The target was a RidA family protein from the Telluria group.

Target sequence: MLRSVVMLAVLGLAAHSAQAEAIRKANPPSVPKPVAAYSHVAVVPPGTRLLYLAGQVGNRADGTVPATIEEQAVQALENIRLILAAEGAGPEDIVKLTFYAAAKPTDMAKIGAKRAQMLGKSPPPPSTWVYVSGLASPQYLIEVEAIAAVPDKAPTR

Starting binder sequence: GDDDDDDLSDLSKEELEFIRDYIKAVIEYKKEQGKDDDDELEIILDDLETGKLTKEQLWNFFLQ

Structure prediction before any mutation:
């Protein structure tokens, strides 16, 4: 009776469920260390829904705009938080922040406090700060753009 | 701790706690990345807890 020796190793299916892999934020060791509190890269796993937020200026719900760039930045970050919440997301889901500043802040403390409040214990996302000659209207002194990623199972149906 | 214009006295206690907790989280994150040969974050945390942290140090922490 001939025994067939089947190489059962032929079909090494790495059928790993990519299910629920978290966003990985990292600083590759081959890259010079970040010069501030950010990550070099955020790696978004498959099966996530990407959220591209419009750039946020410092407008309040009543349409008013604070006078200072510091107050405008705090409000712009709050507006990002509100958009994320409406999509069932939080600041921990942010994978990129970009700040477009039409003026130099004299004081980072309030802006830093707002960023810290939002990010909590989450690893800091990749971040860019640039100065620009102007925004869509001269009253706007800063615009903040966010990209976020959430698991594909969106809330509600 | 000094009472000059460079201190953080214009922040509420809650805002200072957010910053402190965030600095701690960044320190822990860097330890998990296996890259903790830079003591500057520990100095920043100690300066915050002793009332010595300046607005310039916060600027460099967030924007450098």
């Amino acid at each position: 009776m001939l025994r067939s020796v089947v190489m059962l190793a032929v079909l090494g299916l790495a059928a790993h469920s990519a299910q629920a892999e978290a966003i990985r934020k990292a600083n590759p060791p081959s890259v010079p260390k970040p010069v501030a509190a950010y990550s070099h890269v955020a790696v978004v796993p498959p099966g996530t829904r990407l959220l591209y937020l419009a750039g946020q200026v410092g407008n309040r719900a009543d349409g008013t705009v604070p006078a200072t760039i510091e107050e405008q930045a705090v409000q712009a970050l709050e507006n990002i938080r509100l958009i994320l919440a409406a999509e069932g997301a939080g600041p921990e889901d942010i994978v990129k922040l970009t700040f477009y500043a039409a003026a130099k802040p004299t004081d980072m403390a309030k802006i830093g406090a707002k960023r810290a409040q939002m990010l909590g214990k989450s690893p800091p996302p990749p971040s860019t700060w640039v100065y620009v000659s102007g925004l869509a209207s001269p009253q706007y002194l800063i615009e903040v753009e966010a990209i976020a990623a959430v698991p594909d199972k969106a809330p509600t149906r | 701790g000094d009472d000059d214009d460079d201190d953080l006295s214009d922040l509420s206690k809650e805002e200072l706690e957010f910053i402190r907790d965030y600095i701690k989280a960044v320190i822990e994150y860097k330890k998990e990345q296996g890259k903790d040969d830079d003591d500057e974050l520990e100095i920043i945390l100690d300066d915050l807890e002793t009332g010595k942290l300046t607005k310039e140090q916060l600027w460099n922490f967030f924007l450098q």

All structures and binding effects described here were computed, and none was measured.

## Trial 1: Phe18

Aspartate in place of Phe18, in the binder's first helix, made no appreciable difference to predicted binding. Like the phenylalanine, the aspartate lay against target Ala116 and Gln117. Since a small acid could stand in for an aromatic ring, this contact probably owed little to hydrophobic burial. The starting design remained the parent, the best design so far, on which the next trial was built.

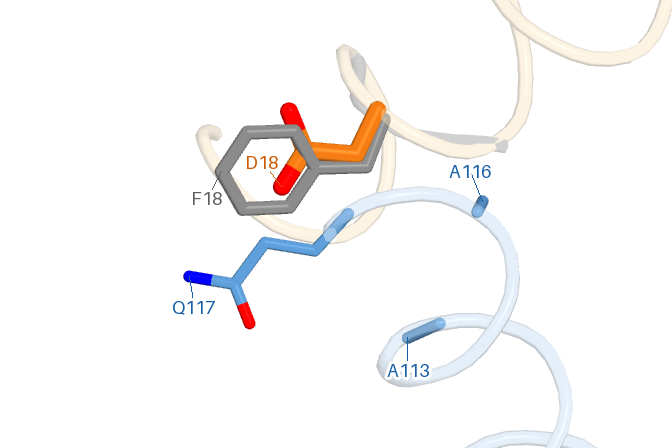
Aspartate in place of Phe18 beside target Ala113, Ala116 and Gln117, with the old side chain gray, the new one orange and target residues blue. Here and below, any dashes link polar atoms that lie close in one sampled model; only those that persist from model to model count as bonds in the text.

## Trial 2: Trp59

A variant with leucine in place of Trp59, in the third helix, was predicted to bind neither more nor less strongly than the parent. The tryptophan had covered target Pro105 and Met108, whereas leucine reached only Met108. The indole's extra reach seemed dispensable, but the parent kept it.

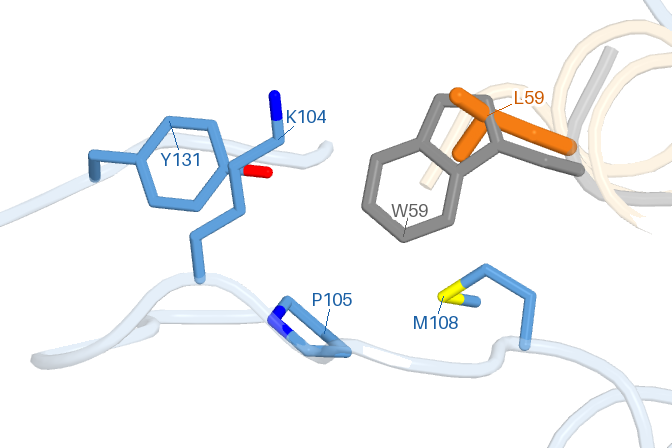
Leucine in place of Trp59, with target Lys104, Pro105, Met108 and Tyr131.

## Trial 3: Leu8, Glu15, Tyr29 and Phe61

Relative to the parent, isoleucine in place of Leu8, leucine in place of Glu15, phenylalanine in place of Tyr29 and methionine in place of Phe61 together weakened the predicted association. The variant could not be placed reliably on the target and was dropped.

In the parent, Glu15 formed a salt bridge with target Lys110, and Tyr29 hydrogen-bonded to target Ser39 and the backbone of Lys25 and Ala26. Removing the carboxylate and the hydroxyl may have been costly, though neither loss was tested alone.

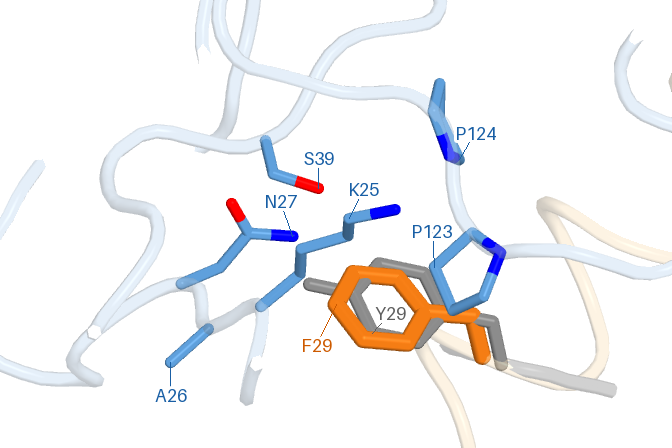
Phenylalanine in place of Tyr29, with target Lys25, Ala26, Asn27, Ser39, Pro123 and Pro124.

## Trial 4: Gln64

Histidine in place of Gln64, the binder's last residue, left predicted binding about the same. The glutamine had grazed target Ala36 and Tyr38, and the histidine brushed Val35 and Ala36. Neither engaged this target loop firmly, and the parent was unchanged.

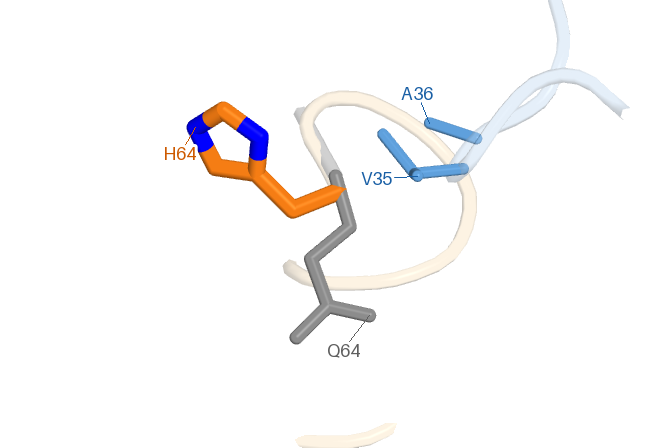
Histidine in place of Gln64, near target Val35 and Ala36.

## Trial 5: Leu8, Tyr29, Phe62 and Gln64

This variant carried phenylalanine in place of Leu8, alanine in place of Tyr29, proline in place of Phe62 and phenylalanine in place of Gln64. It was predicted to be a weaker binder than the parent, had no dependable bound position and was not kept.

Alanine removed the ring that had rested on target Lys25, Pro123 and Pro124. Proline removed another from Gly112 and Arg115, and could have distorted the end of the third helix, where the backbone of Phe62 hydrogen-bonded to target Arg115. Either was a plausible cause.

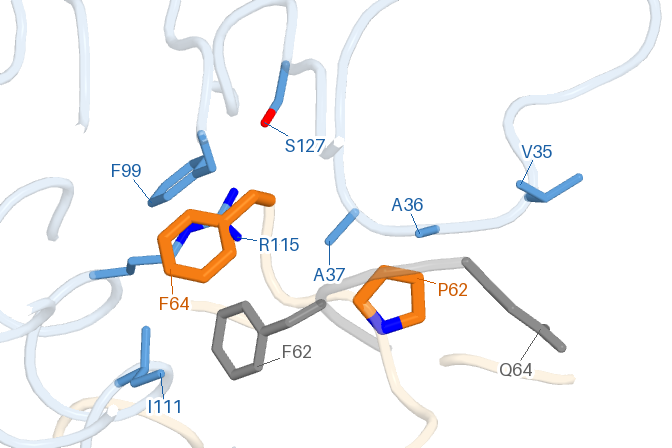
Phenylalanine in place of Gln64 and proline in place of Phe62, laid onto the parent's pose near target Val35, Ala36, Ala37, Arg115 and Ser127.

## Trial 6: Ala25

Compared with the parent, valine in place of Ala25 greatly strengthened the predicted association, and this variant became the parent. Both side chains packed from the first helix against target Lys121, and valine's extra methyl groups may have fitted the lysine's aliphatic stem more snugly.

Contacts also shifted farther away. Binder Leu8 settled onto target Ala109, and binder Ser9 hydrogen-bonded to target Asp107. That aspartate lost both its unfavorable neighbor, binder Asp10, and its salt bridge with binder Lys55. The contacts alone did not clearly account for so large a gain.

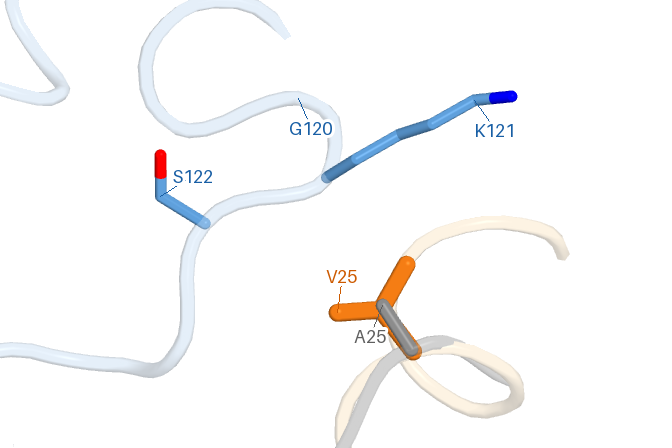
Valine in place of Ala25, with target Gly120, Lys121 and Ser122.

## Trial 7: Phe61

Tryptophan in place of Phe61, in the third helix, made predicted binding weaker and was not kept. Like phenylalanine, it packed on target Ala37 and shared a backbone hydrogen bond with it, so the larger ring found no new partner.

Elsewhere, binder Leu8 and Ser9 lost their new contacts, while binder Asp10 and Lys55 returned to target Asp107. The indole may have nudged the binder's seating, but the local contacts did not explain the decline.

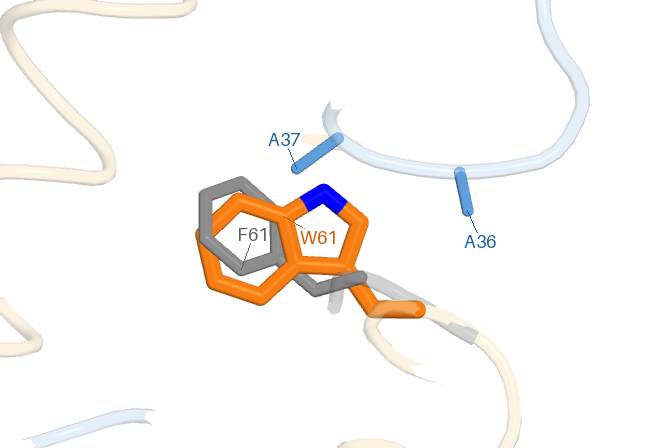
Tryptophan in place of Phe61, beside target Ala36 and Ala37.

## Trial 8: Asp7

The variant with valine in place of Asp7, in the acidic N-terminal loop, was predicted to bind about as well as the parent, which stayed. Either residue only skimmed target Asp107, so removing the charge probably relieved little repulsion. Binder Leu8 slipped off target Ala109, and binder Trp59 off Asp107, at no evident cost.

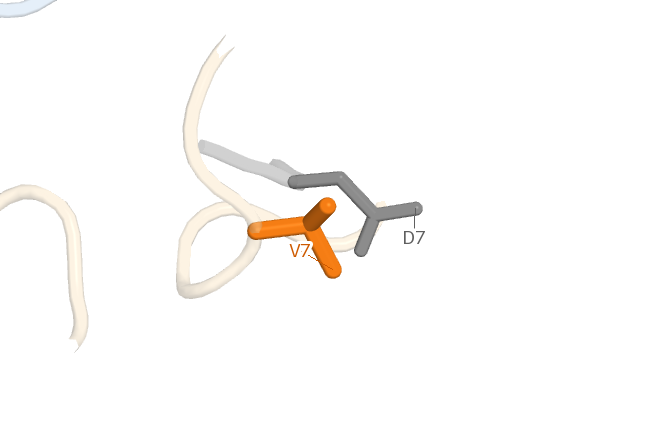
Valine in place of Asp7, with no target residue near enough to draw.

## Trial 9: Phe62

Relative to the parent, arginine in place of Phe62 sharply weakened the predicted association. No convincing complex emerged, and the replacement was discarded.

The phenylalanine had lain on Met108 and Gly112 of the target helix, where glycine leaves room for a flat ring. Arginine would bring a charge into that largely nonpolar spot, close to the like-charged target Arg115. This single replacement marked Phe62 as a likely anchor, consistent with the earlier proline variant.

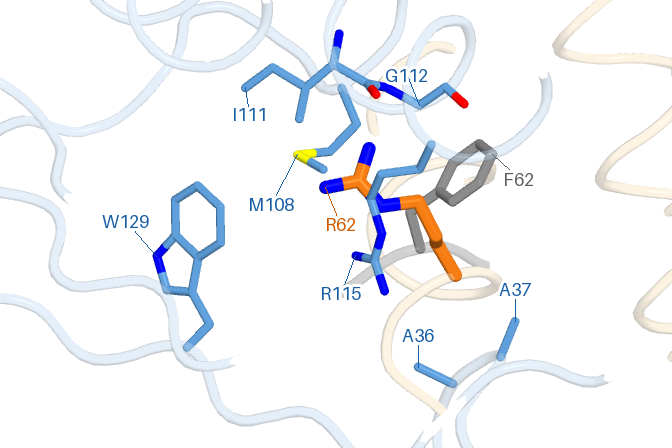
Arginine in place of Phe62, laid onto the parent's pose among target Ala37, Met108, Ile111, Gly112, Arg115 and Trp129.

## Trial 10: Leu53, Leu58, Leu63 and Gln64

Glycine in place of Leu53, methionine in place of Leu58, alanine in place of Leu63 and histidine in place of Gln64 together made predicted binding stronger. All were carried into the new parent.

Binder position 53 stayed clear of the target, and Met58 packed on target Ala109 as leucine had. The C-terminus changed more. Leu63 had touched target Trp129, whereas Ala63 lay on Met108. Gln64 had rested on target Val35, whereas His64 packed on Tyr38 and hydrogen-bonded through its backbone to Arg115 and Ser127, with a further bond to the Ser127 backbone.

Histidine alone had been neutral in trial 4, so it may have needed its new surroundings, perhaps the smaller neighbor, though no replacement could be credited individually. The gain came even though binder Leu8 and Ser9 lost their contacts and binder Asp10 again approached target Asp107.

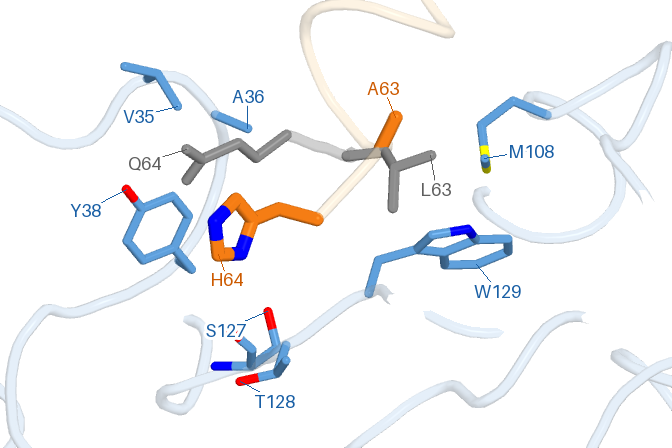
Histidine in place of Gln64 and alanine in place of Leu63, with target Val35, Tyr38, Met108, Ser127 and Trp129.

## Trial 11: Ile44

A variant with leucine in place of Ile44, in the second helix, was predicted to be neither a stronger nor a weaker binder. Neither isomer made lasting contact with the target, and binder Ala63 left target Met108 without apparent penalty. The parent retained isoleucine.

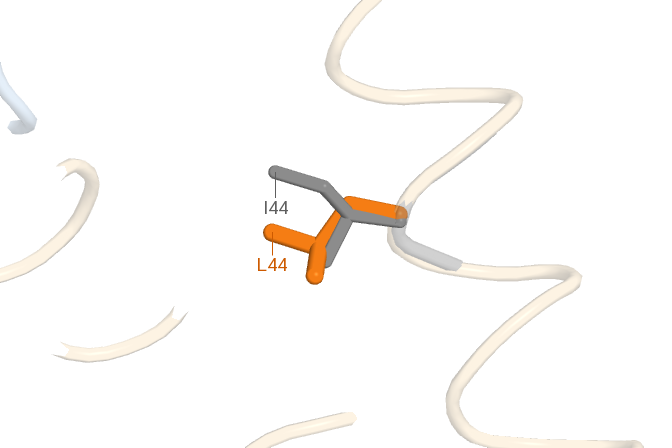
Leucine in place of Ile44, with no target residue close enough to show.

## Trial 12: Leu11, Ile19, Gln33 and Lys35

Against the parent, methionine in place of Leu11, methionine in place of Ile19, arginine in place of Gln33 and glutamate in place of Lys35 greatly weakened the predicted association, and none was kept.

The methionines preserved the old packing on target Ala109, Lys110 and Ala113. Arg33 hydrogen-bonded to the backbone of target Lys25, where glutamine had used that of Asn27, and Glu35 gained a hydrogen bond to Asn27. However, binder Tyr22 and Tyr29 both came off target Pro124, and Tyr29 lost its bond to Ser39. Unseating the tyrosines may have outweighed the new polar contacts.

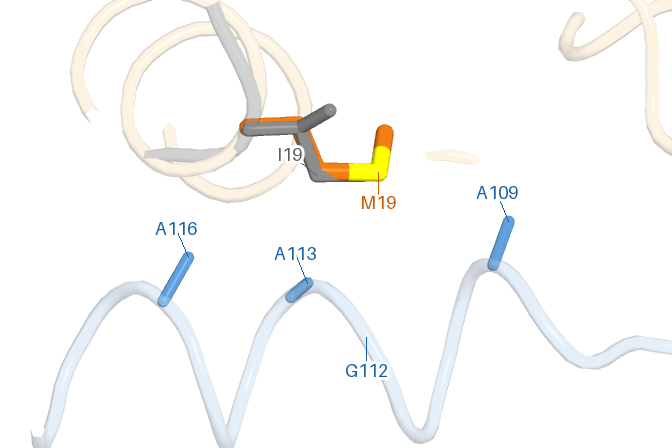
Methionine in place of Ile19, facing target Ala109, Gly112, Ala113 and Ala116.

## Trial 13: Ile19, Tyr22, Asn60 and Phe62

Leucine in place of Ile19, phenylalanine in place of Tyr22, glutamine in place of Asn60 and aspartate in place of Phe62 made predicted binding far weaker. The bound arrangement became uncertain, and the parent stood.

Aspartate put a charge where Phe62 had covered target Met108 and Gly112, which, judging from trial 9, might have been enough. Phenylalanine at position 22 also lacked the hydroxyl of a tyrosine that had hydrogen-bonded to the backbone of target Ser122.

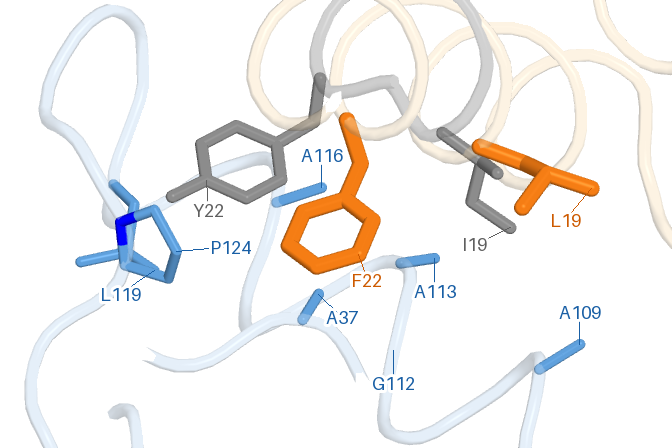
Phenylalanine in place of Tyr22 and leucine in place of Ile19, laid onto the parent's pose by target Ala109, Ala113, Ala116, Leu119 and Pro124.

## Trial 14: Glu15, Phe18, Tyr22 and Ala63

This variant had phenylalanine in place of Glu15, tyrosine in place of Phe18, arginine in place of Tyr22 and aspartate in place of Ala63. It was predicted to be a much weaker binder than the parent, could not be positioned with confidence and was set aside.

The salt bridge to target Lys110 was no longer possible. Arginine probably suited target Ala116, Leu119, Gly120 and Pro124 less well than the tyrosine ring had, and Asp63 brought a charge toward target Met108. These effects could not be separated.

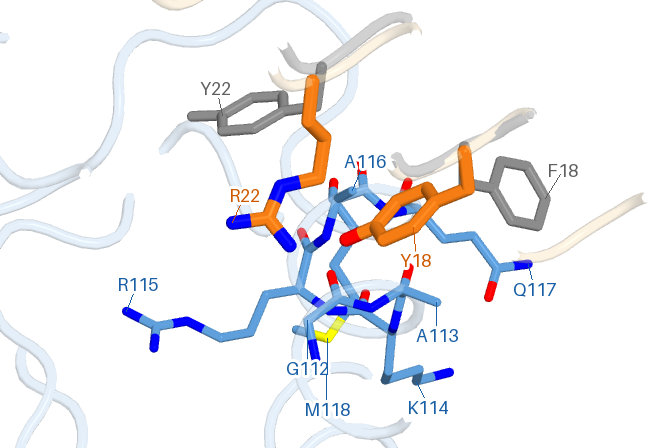
Arginine in place of Tyr22 and tyrosine in place of Phe18, laid onto the parent's pose along target Gly112, Ala113, Arg115, Ala116 and Gln117.

## Trial 15: Asp7

Relative to the current parent, valine in place of Asp7 did not noticeably alter the predicted association and was not adopted. Neither residue held a contact with the target. Binder Asp10 moved away from target Asp107, while binder Lys55 and Met58 picked up packing on Asp107 and Met108, respectively. Such shifts around Asp107 seemed to count for little.

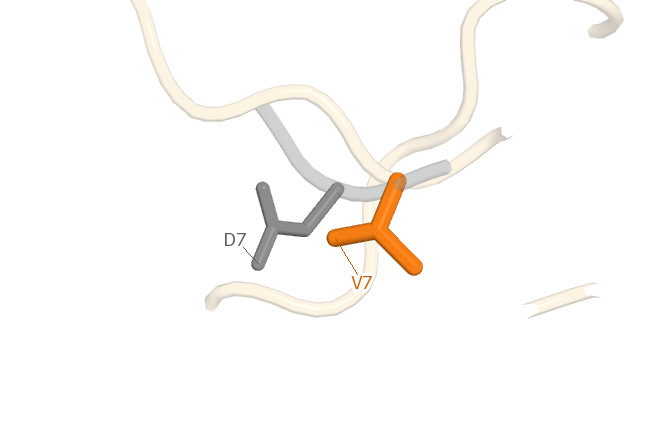
Valine in place of Asp7, with no target residue within drawing range.

## Trial 16: Leu11, Phe18, Ile19 and Tyr29

Glutamine in place of Leu11, lysine in place of Phe18, valine in place of Ile19 and asparagine in place of Tyr29 made predicted binding much weaker, so the parent was retained.

Gln11 gave up leucine's packing on target Ala109 and only grazed Lys110. Lys18 moved from target Gln117 to Ala113, and Val19 from Ala109 and Ala113 to Gly112. Asn29 touched only target Lys121, keeping none of the tyrosine's hydrogen bonds or proline contacts, and binder Gln33 left target Ala26. The first helix appeared to have slid, probably because smaller or more polar side chains no longer held it in register.

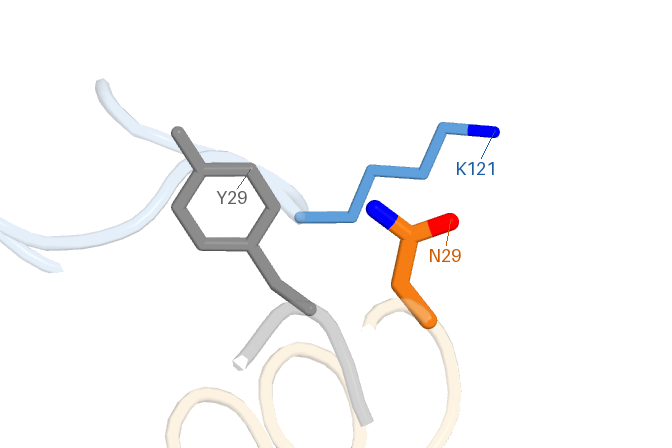
Asparagine in place of Tyr29 near target Lys121, with the old binder laid onto the new pose.

## Trial 17: Glu17

The variant with glutamine in place of Glu17 was predicted to match the parent in binding and was not taken forward. Although in the first helix, this position made no persistent target contact with either side chain, so its charge seemed unimportant.

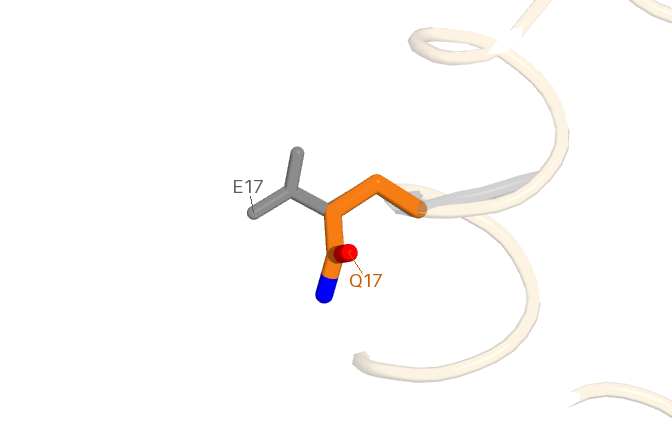
Glutamine in place of Glu17, with no target residue near enough to include.

## The final design

The best design came from trial 10 and carried Val25, Gly53, Met58, Ala63 and His64. It had a confidently modelled interface and was predicted to bind far better than the start.

Final sequence: GDDDDDDLSDLSKEELEFIRDYIKVVIEYKKEQGKDDDDELEIILDDLETGKGTKEQMWNFFAH

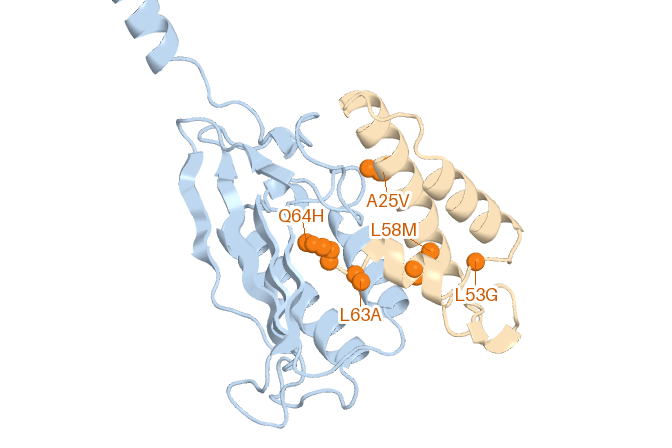
The final complex, with the target pale blue, the binder pale orange and side chains that differ from the start as orange spheres.

The predictions favored nonpolar side chains against the small residues of the target helix. The clearest case was phenylalanine at binder position 62, over target Met108 and Gly112, with Leu11, Ile19 and Met58 gathered around target Ala109. Valine at position 25, against target Lys121, was the only replacement to improve predicted binding by itself.

They also favored keeping binder Tyr22 and Tyr29, whose rings packed around target Pro124 and which offered hydroxyls for hydrogen bonding, along with Glu15 opposite target Lys110. That evidence came only from grouped replacements, as did the support for Ala63 with His64, which tucked the C-terminus against target Tyr38, Arg115 and Ser127.

Binder positions 7, 17, 18, 44 and 59 tolerated the single replacements tried. The predictions argued against charge or proline at position 62, tryptophan at position 61, and combinations that removed or displaced the tyrosines.